Redesigning a small binder for an archaeal RecF/RecN/SMC domain

The surface this binder covers is a largely hydrophobic stretch of beta strands, bordered by loops and helices, on a RecF/RecN/SMC N-terminal domain-containing protein from Nitrososphaerota. The 69-residue minibinder slots its first strand between two target strands, with its helices alongside. All structures and outcomes here are computed predictions about the interface, and none is measured.

Target: MYLLADAKYSEVEMKAKQLSENIEKAREEVEHRKEVWREFLRKLMSEVEPAYIQILKYVDANGKISLRNLEDIEKASLDLYVGFRGVEPVLLDSHTQSGGERIVATLAFLLALQKHVKSPFRAVDEFDVHLDPLNRERMVKMLTATAKADPNVQYIIITPGYINVSDDANVIIVPKRKW

Starting binder: MDELKEEILKELKKSLEEGINLVVINYDEDDEDEYFAILKLLIERAKNDLEEEYLSAIIYKNKIIIIVR

Each variant is built from, and compared with, the best design so far: the incumbent. Replacements are always in the binder.

What happens with V to P at position 23 and Y to W at position 54? V23 makes backbone hydrogen bonds with target Y155 and I157, while Y54 touches target K118 and S119.

Prediction: Binding is greatly reduced, and no reliable pose emerges. Proline lacks the backbone NH used in strand pairing, making it the likelier culprit, though W54 may contribute.

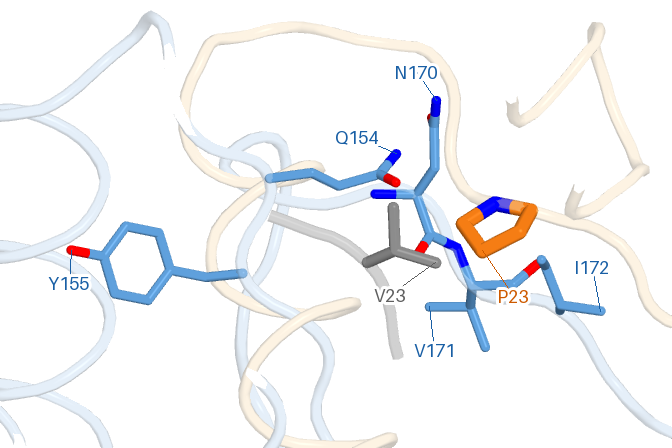
V to P at position 23, overlaid on the incumbent's pose near target Q154, Y155 and I172, with the old side chain gray, the new orange and target residues blue. Here and below, any dashes link polar atoms that lie close in one sampled model; some don't hold up in repeat predictions, and the text doesn't count them.

What about I to L at position 64, where the binder's third strand meets target L110?

Prediction: Binding is essentially unchanged. L64 finds no lasting partner, suggesting that the original contact contributes little.

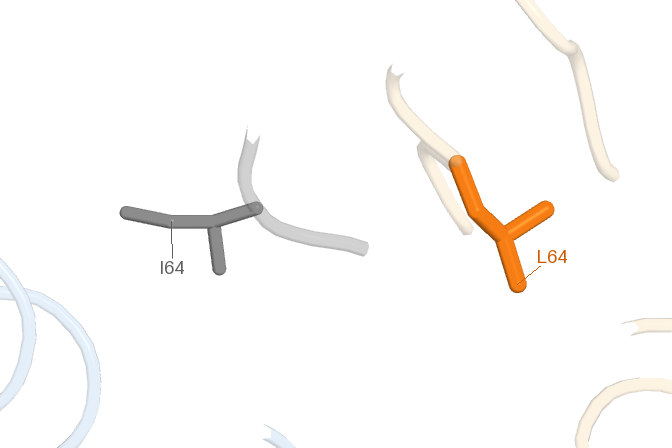
I to L at position 64, with the incumbent overlaid on the variant's pose and no target residue near enough to draw.

How do L to I at position 12, E to N at position 18 and N to L at position 21 fare? L12 touches target Q154, I156 and I172, E18 hydrogen-bonds to target N170, and N21 to the target backbone at A147, D150 and V153.

Prediction: Binding falls sharply, leaving the binder's placement uncertain. Leucine cannot reproduce asparagine's side-chain hydrogen bonds, a plausible cause that these combined replacements cannot isolate.

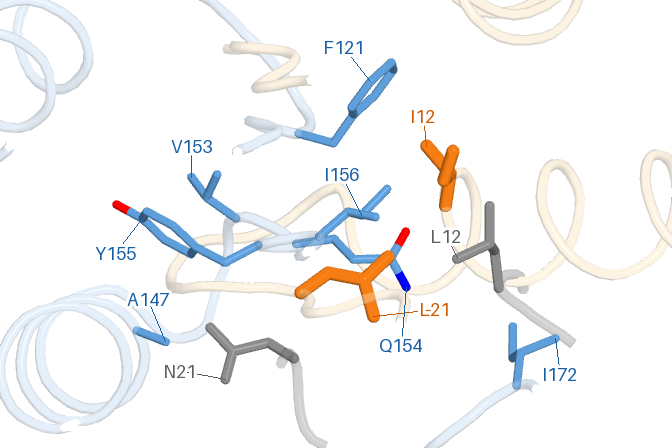
The replacements at positions 21 and 12, overlaid on the incumbent's pose near target A147, V153, Q154 and I156.

What follows from E to D at position 29 and I to L at position 67? These loop residues touch target P160 and F121, respectively.

Prediction: The pair leaves binding about unchanged. D29 still reaches P160, while L67 lets go of F121, a contact that seems dispensable.

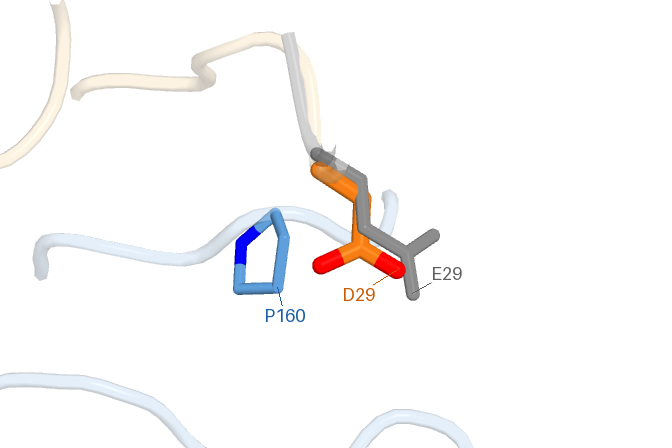
E to D at position 29, beside target P160.

And D to E at position 28, a loop residue resting against target K176?

Prediction: Again, binding is effectively unchanged. E28 keeps both the charge and the contact, so either length appears to fit.

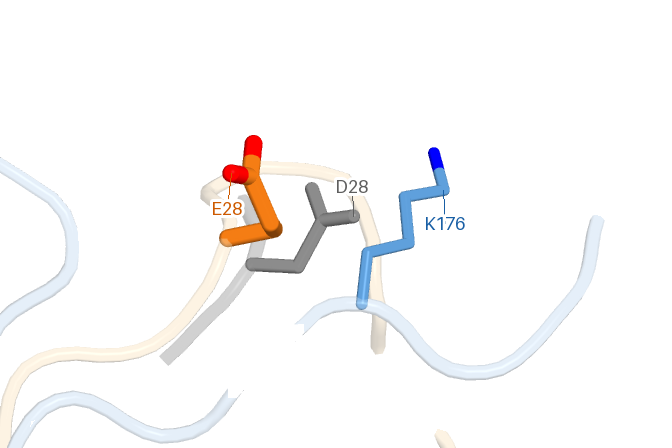
D to E at position 28, beside target K176.

What comes of I to S at position 20, V to F at position 23 and L to Q at position 42? On the target, I20 touches A169 and N170, V23 sits against Q154 and I172, and L42 meets F121, I156 and I158.

Prediction: Binding is heavily reduced, with no dependable pose. Two hydrophobic side chains turn polar and a bulky ring enters the paired strand; any of these could be responsible.

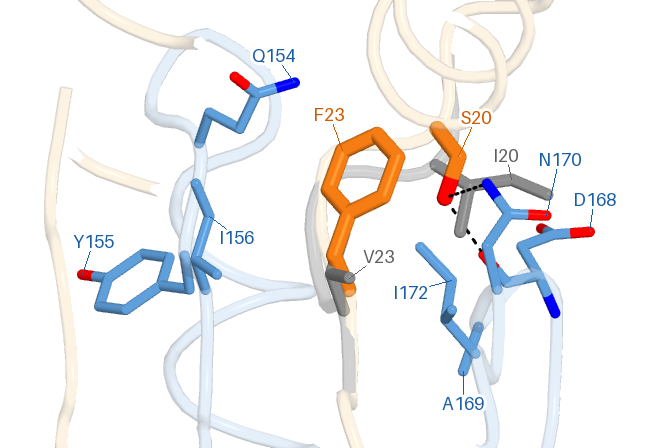
The replacements at positions 23 and 20, near target Q154, A169, N170 and I172.

What about E to Q at position 34, L to G at position 55 and I to L at position 64? E34, in the second helix, touches target V174, I64 touches target L110, and L55 has no regular partner.

Prediction: Binding is improved, and this variant becomes the incumbent. Q34 keeps V174 and hydrogen-bonds to the backbone of target P175, plausibly because an amide can donate where a carboxylate cannot. L64 meets target Q114, and binder D31 and D33 form salt bridges with target R177. Since L64 alone made no difference, Q34, the flexible G55 or the combination probably accounts for the gain.

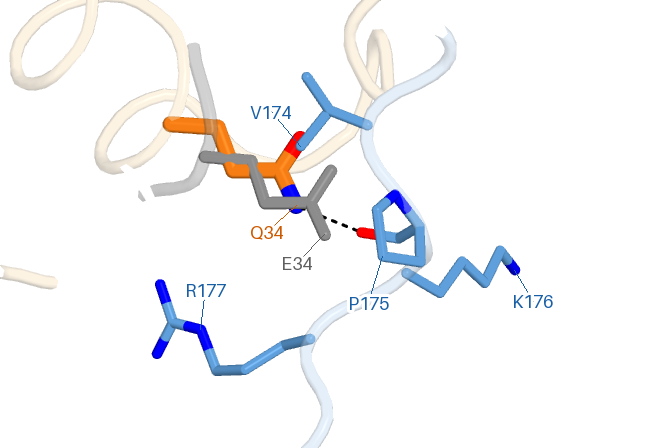
E to Q at position 34, near target V174, P175 and R177.

How does the binder take L to E at position 12, N to T at position 21 and L to W at position 22? L12 lies against target Q154 and I156, N21 hydrogen-bonds to the target backbone, and L22 nestles among target T144, A147, Y155, I157 and A169.

Prediction: A large reduction in binding follows, and the pose is unresolved. A charge near I156, a shorter side chain at 21 or an overfilled pocket at 22 could each explain it.

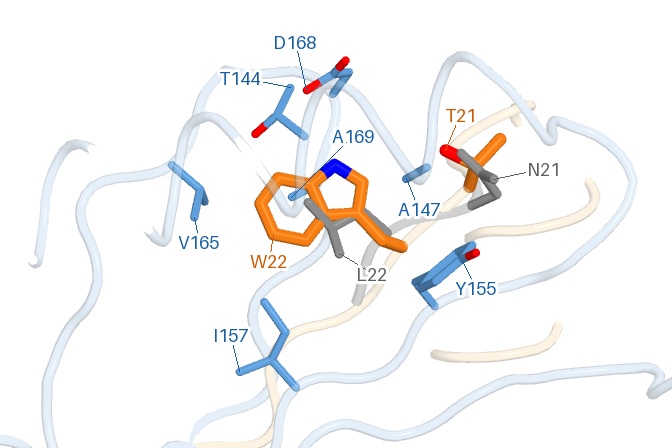
The replacements at positions 22 and 21, near target T144, A147, Y155 and I157.

What do S to L at position 56 and A to I at position 57 do? Neither loop residue has a consistent target contact.

Prediction: Together they improve binding, giving a new incumbent. L56 reaches target L113 and V117, while I57 meets target P120 and F121 and pairs its backbone with target A123. Both make backbone hydrogen bonds involving target Q114. The larger hydrophobic side chains likely anchor the loop, though their shares cannot be separated.

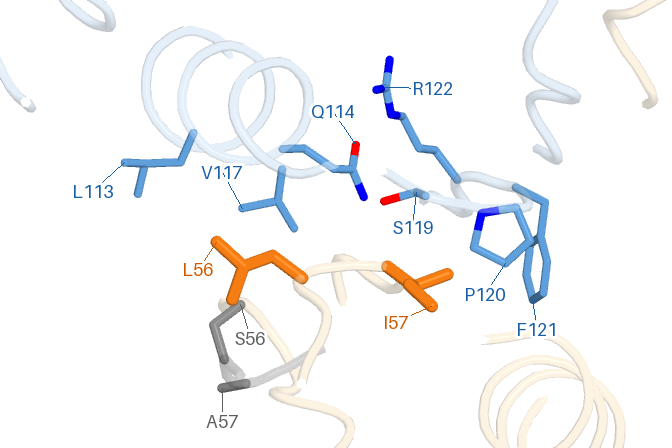
The replacements at positions 57 and 56, with the earlier binder overlaid on the variant's pose near target L113, V117, P120 and F121.

What about Y to H at position 35, where the tyrosine hydrogen-bonds to target D125?

Prediction: This single replacement improves binding and is carried forward. H35 keeps the hydrogen bond and also touches target E126. Binder Y60 and K61 now reach E126 too, and K61 pairs its backbone with D125. The smaller polar ring may let these neighbours settle against the acidic patch.

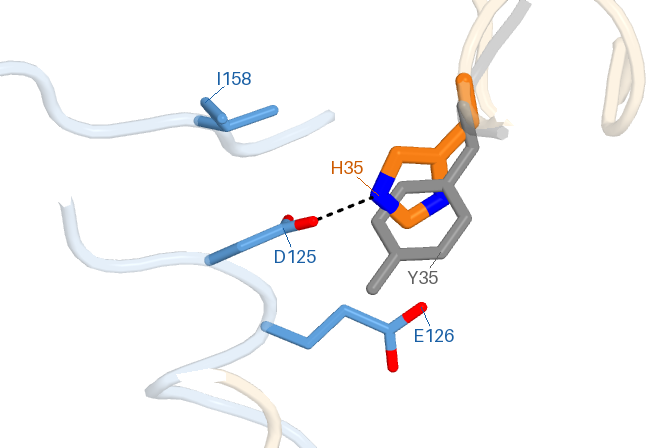
Y to H at position 35, near target D125, E126 and I158.

What results from L to A at position 16 and I to L at position 58? L16 touches target Q154, and I58 touches target A123.

Prediction: Binding stays about unchanged, so the incumbent stands. A16 only grazes Q154 and L58 retains A123, suggesting some freedom at both positions.

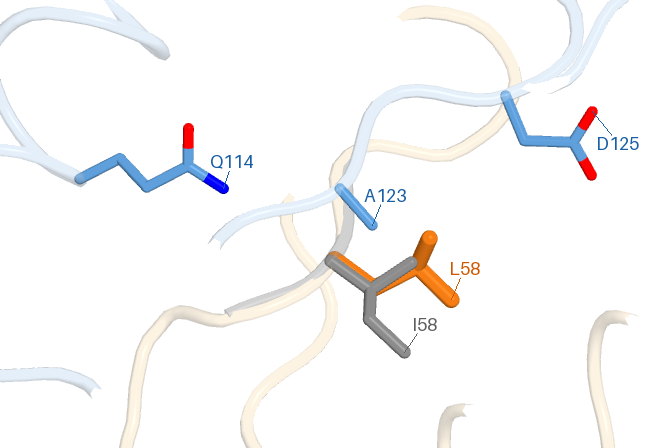
I to L at position 58, near target Q114, A123 and D125.

What about N to D at position 26, L to S at position 56 and I to A at position 57? N26 hydrogen-bonds to the target backbone at T159 and G161, while L56 and I57 cover the patch around target V117 and F121.

Prediction: Binding is much reduced. D26 keeps its strand pairing but loses those two hydrogen bonds. S56 and A57 disengage, and binder I59 loses target L107 and L111. Undoing the loop anchor probably matters, though the new charge at 26 may also cost something.

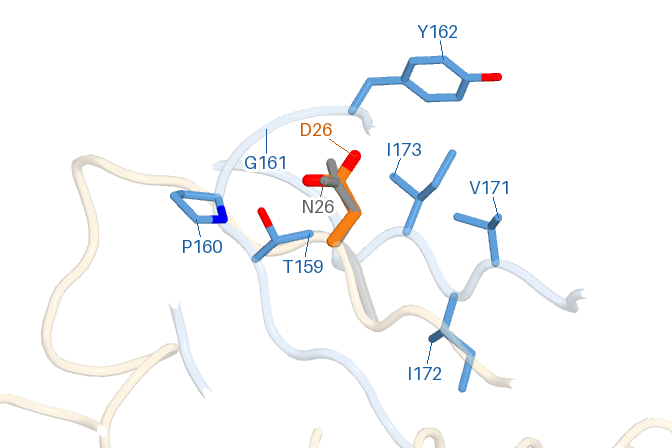
N to D at position 26, near target T159, G161 and I173.

How about N to I at position 26, again the partner of target T159 and G161, with I to L at position 66, which has no stable target contact?

Prediction: Binding comes out roughly unchanged. I26 keeps its backbone pairing with target I172 and V174 and leans on target V171 and I173. Hydrophobic contact may offset the lost hydrogen bonds, so asparagine does not seem essential.

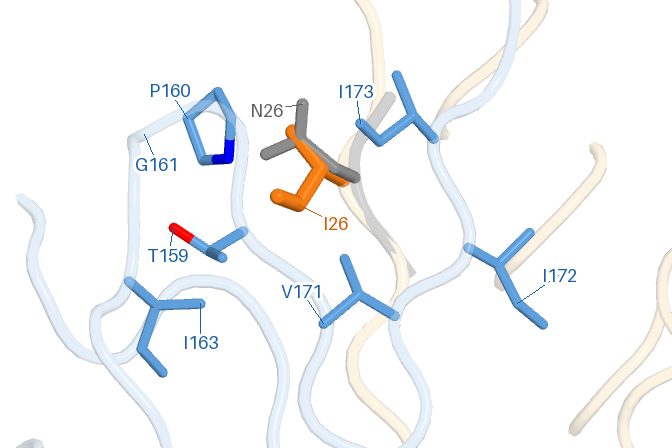
N to I at position 26, near target T159, G161, V171 and I173.

What happens with V to P at position 68, a residue with no persistent target contact?

Prediction: Binding is reduced. P68 also stays off the target, yet binder L56 loses target L113 and V117, and binder I57 loses target P120, as both shift to other partners. The effect seems indirect, perhaps through the binder's fold.

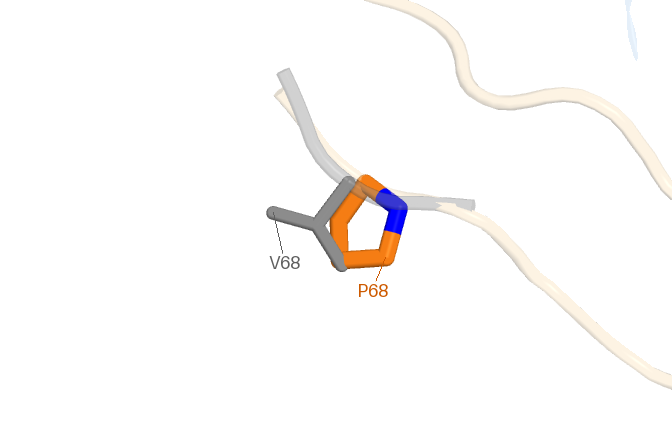
V to P at position 68, with no target residue near enough to draw.

What about V to A at position 24, I to W at position 38 and R to L at position 45? V24 touches target V171, I38 touches target I158, and R45 lies against target F121 while hydrogen-bonding to target Q154.

Prediction: Binding drops steeply. A24 keeps its strand pairing, but W38 trades I158 for target V174, and L45 loses the hydrogen bond and scarcely reaches F121. Binder L42 loses F121 too. A displaced second helix is a plausible cause, though no replacement is isolated.

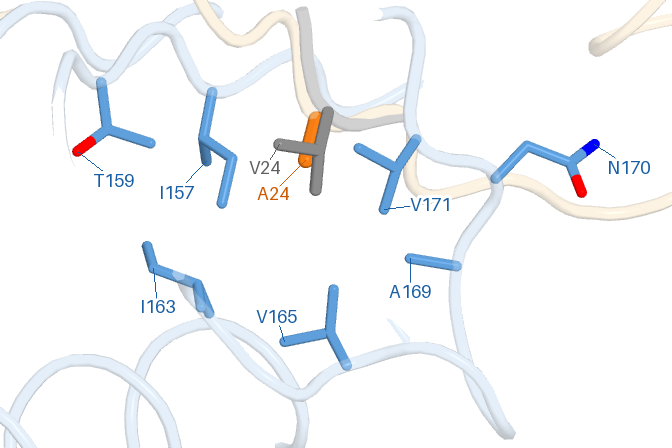
V to A at position 24, near target I157, V165 and V171.

The best design overall is the variant that introduced H35, which also carries Q34, G55, L56, I57 and L64. Its modelled interface is confident, and predicted binding is greatly improved over the start.

Final binder: MDELKEEILKELKKSLEEGINLVVINYDEDDEDQHFAILKLLIERAKNDLEEEYGLIIIYKNKLIIIVR

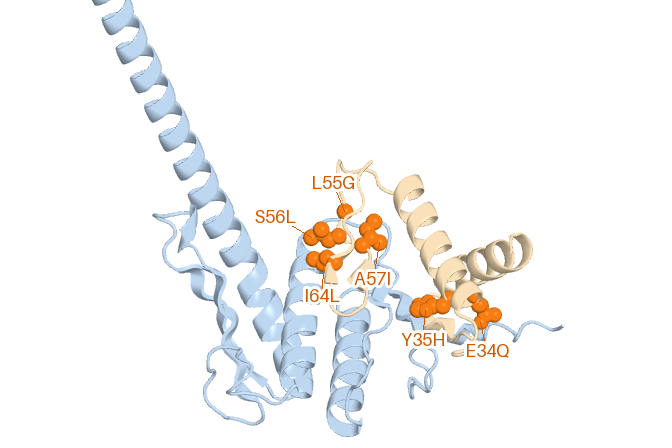
The final complex, with the target pale blue, the binder pale orange and side chains differing from the start as orange spheres.

For this target, the predictions favor a binder strand at positions 22 to 26, paired with the target along Y155 to T159 on one side and N170 to V174 on the other. They favor keeping N21 for its hydrogen bonds and modest hydrophobic side chains at binder positions 12, 20, 22 to 25, 38 and 42, with R45 beside target F121 and Q154, although support for these comes from contacts and grouped replacements.

The predicted gains come from larger aliphatic residues at binder positions 56 and 57, histidine at 35 facing target D125 and E126, and, less certainly, glutamine at 34 with glycine at 55. Binder positions 16, 26, 28, 29, 58, 64, 66 and 67 allow some variation. The predictions argue against proline at 68 and small residues at both 56 and 57, and, more tentatively, against proline at 23, bulky rings at 22, 23 or 38, and polar replacements at 12, 20 or 42.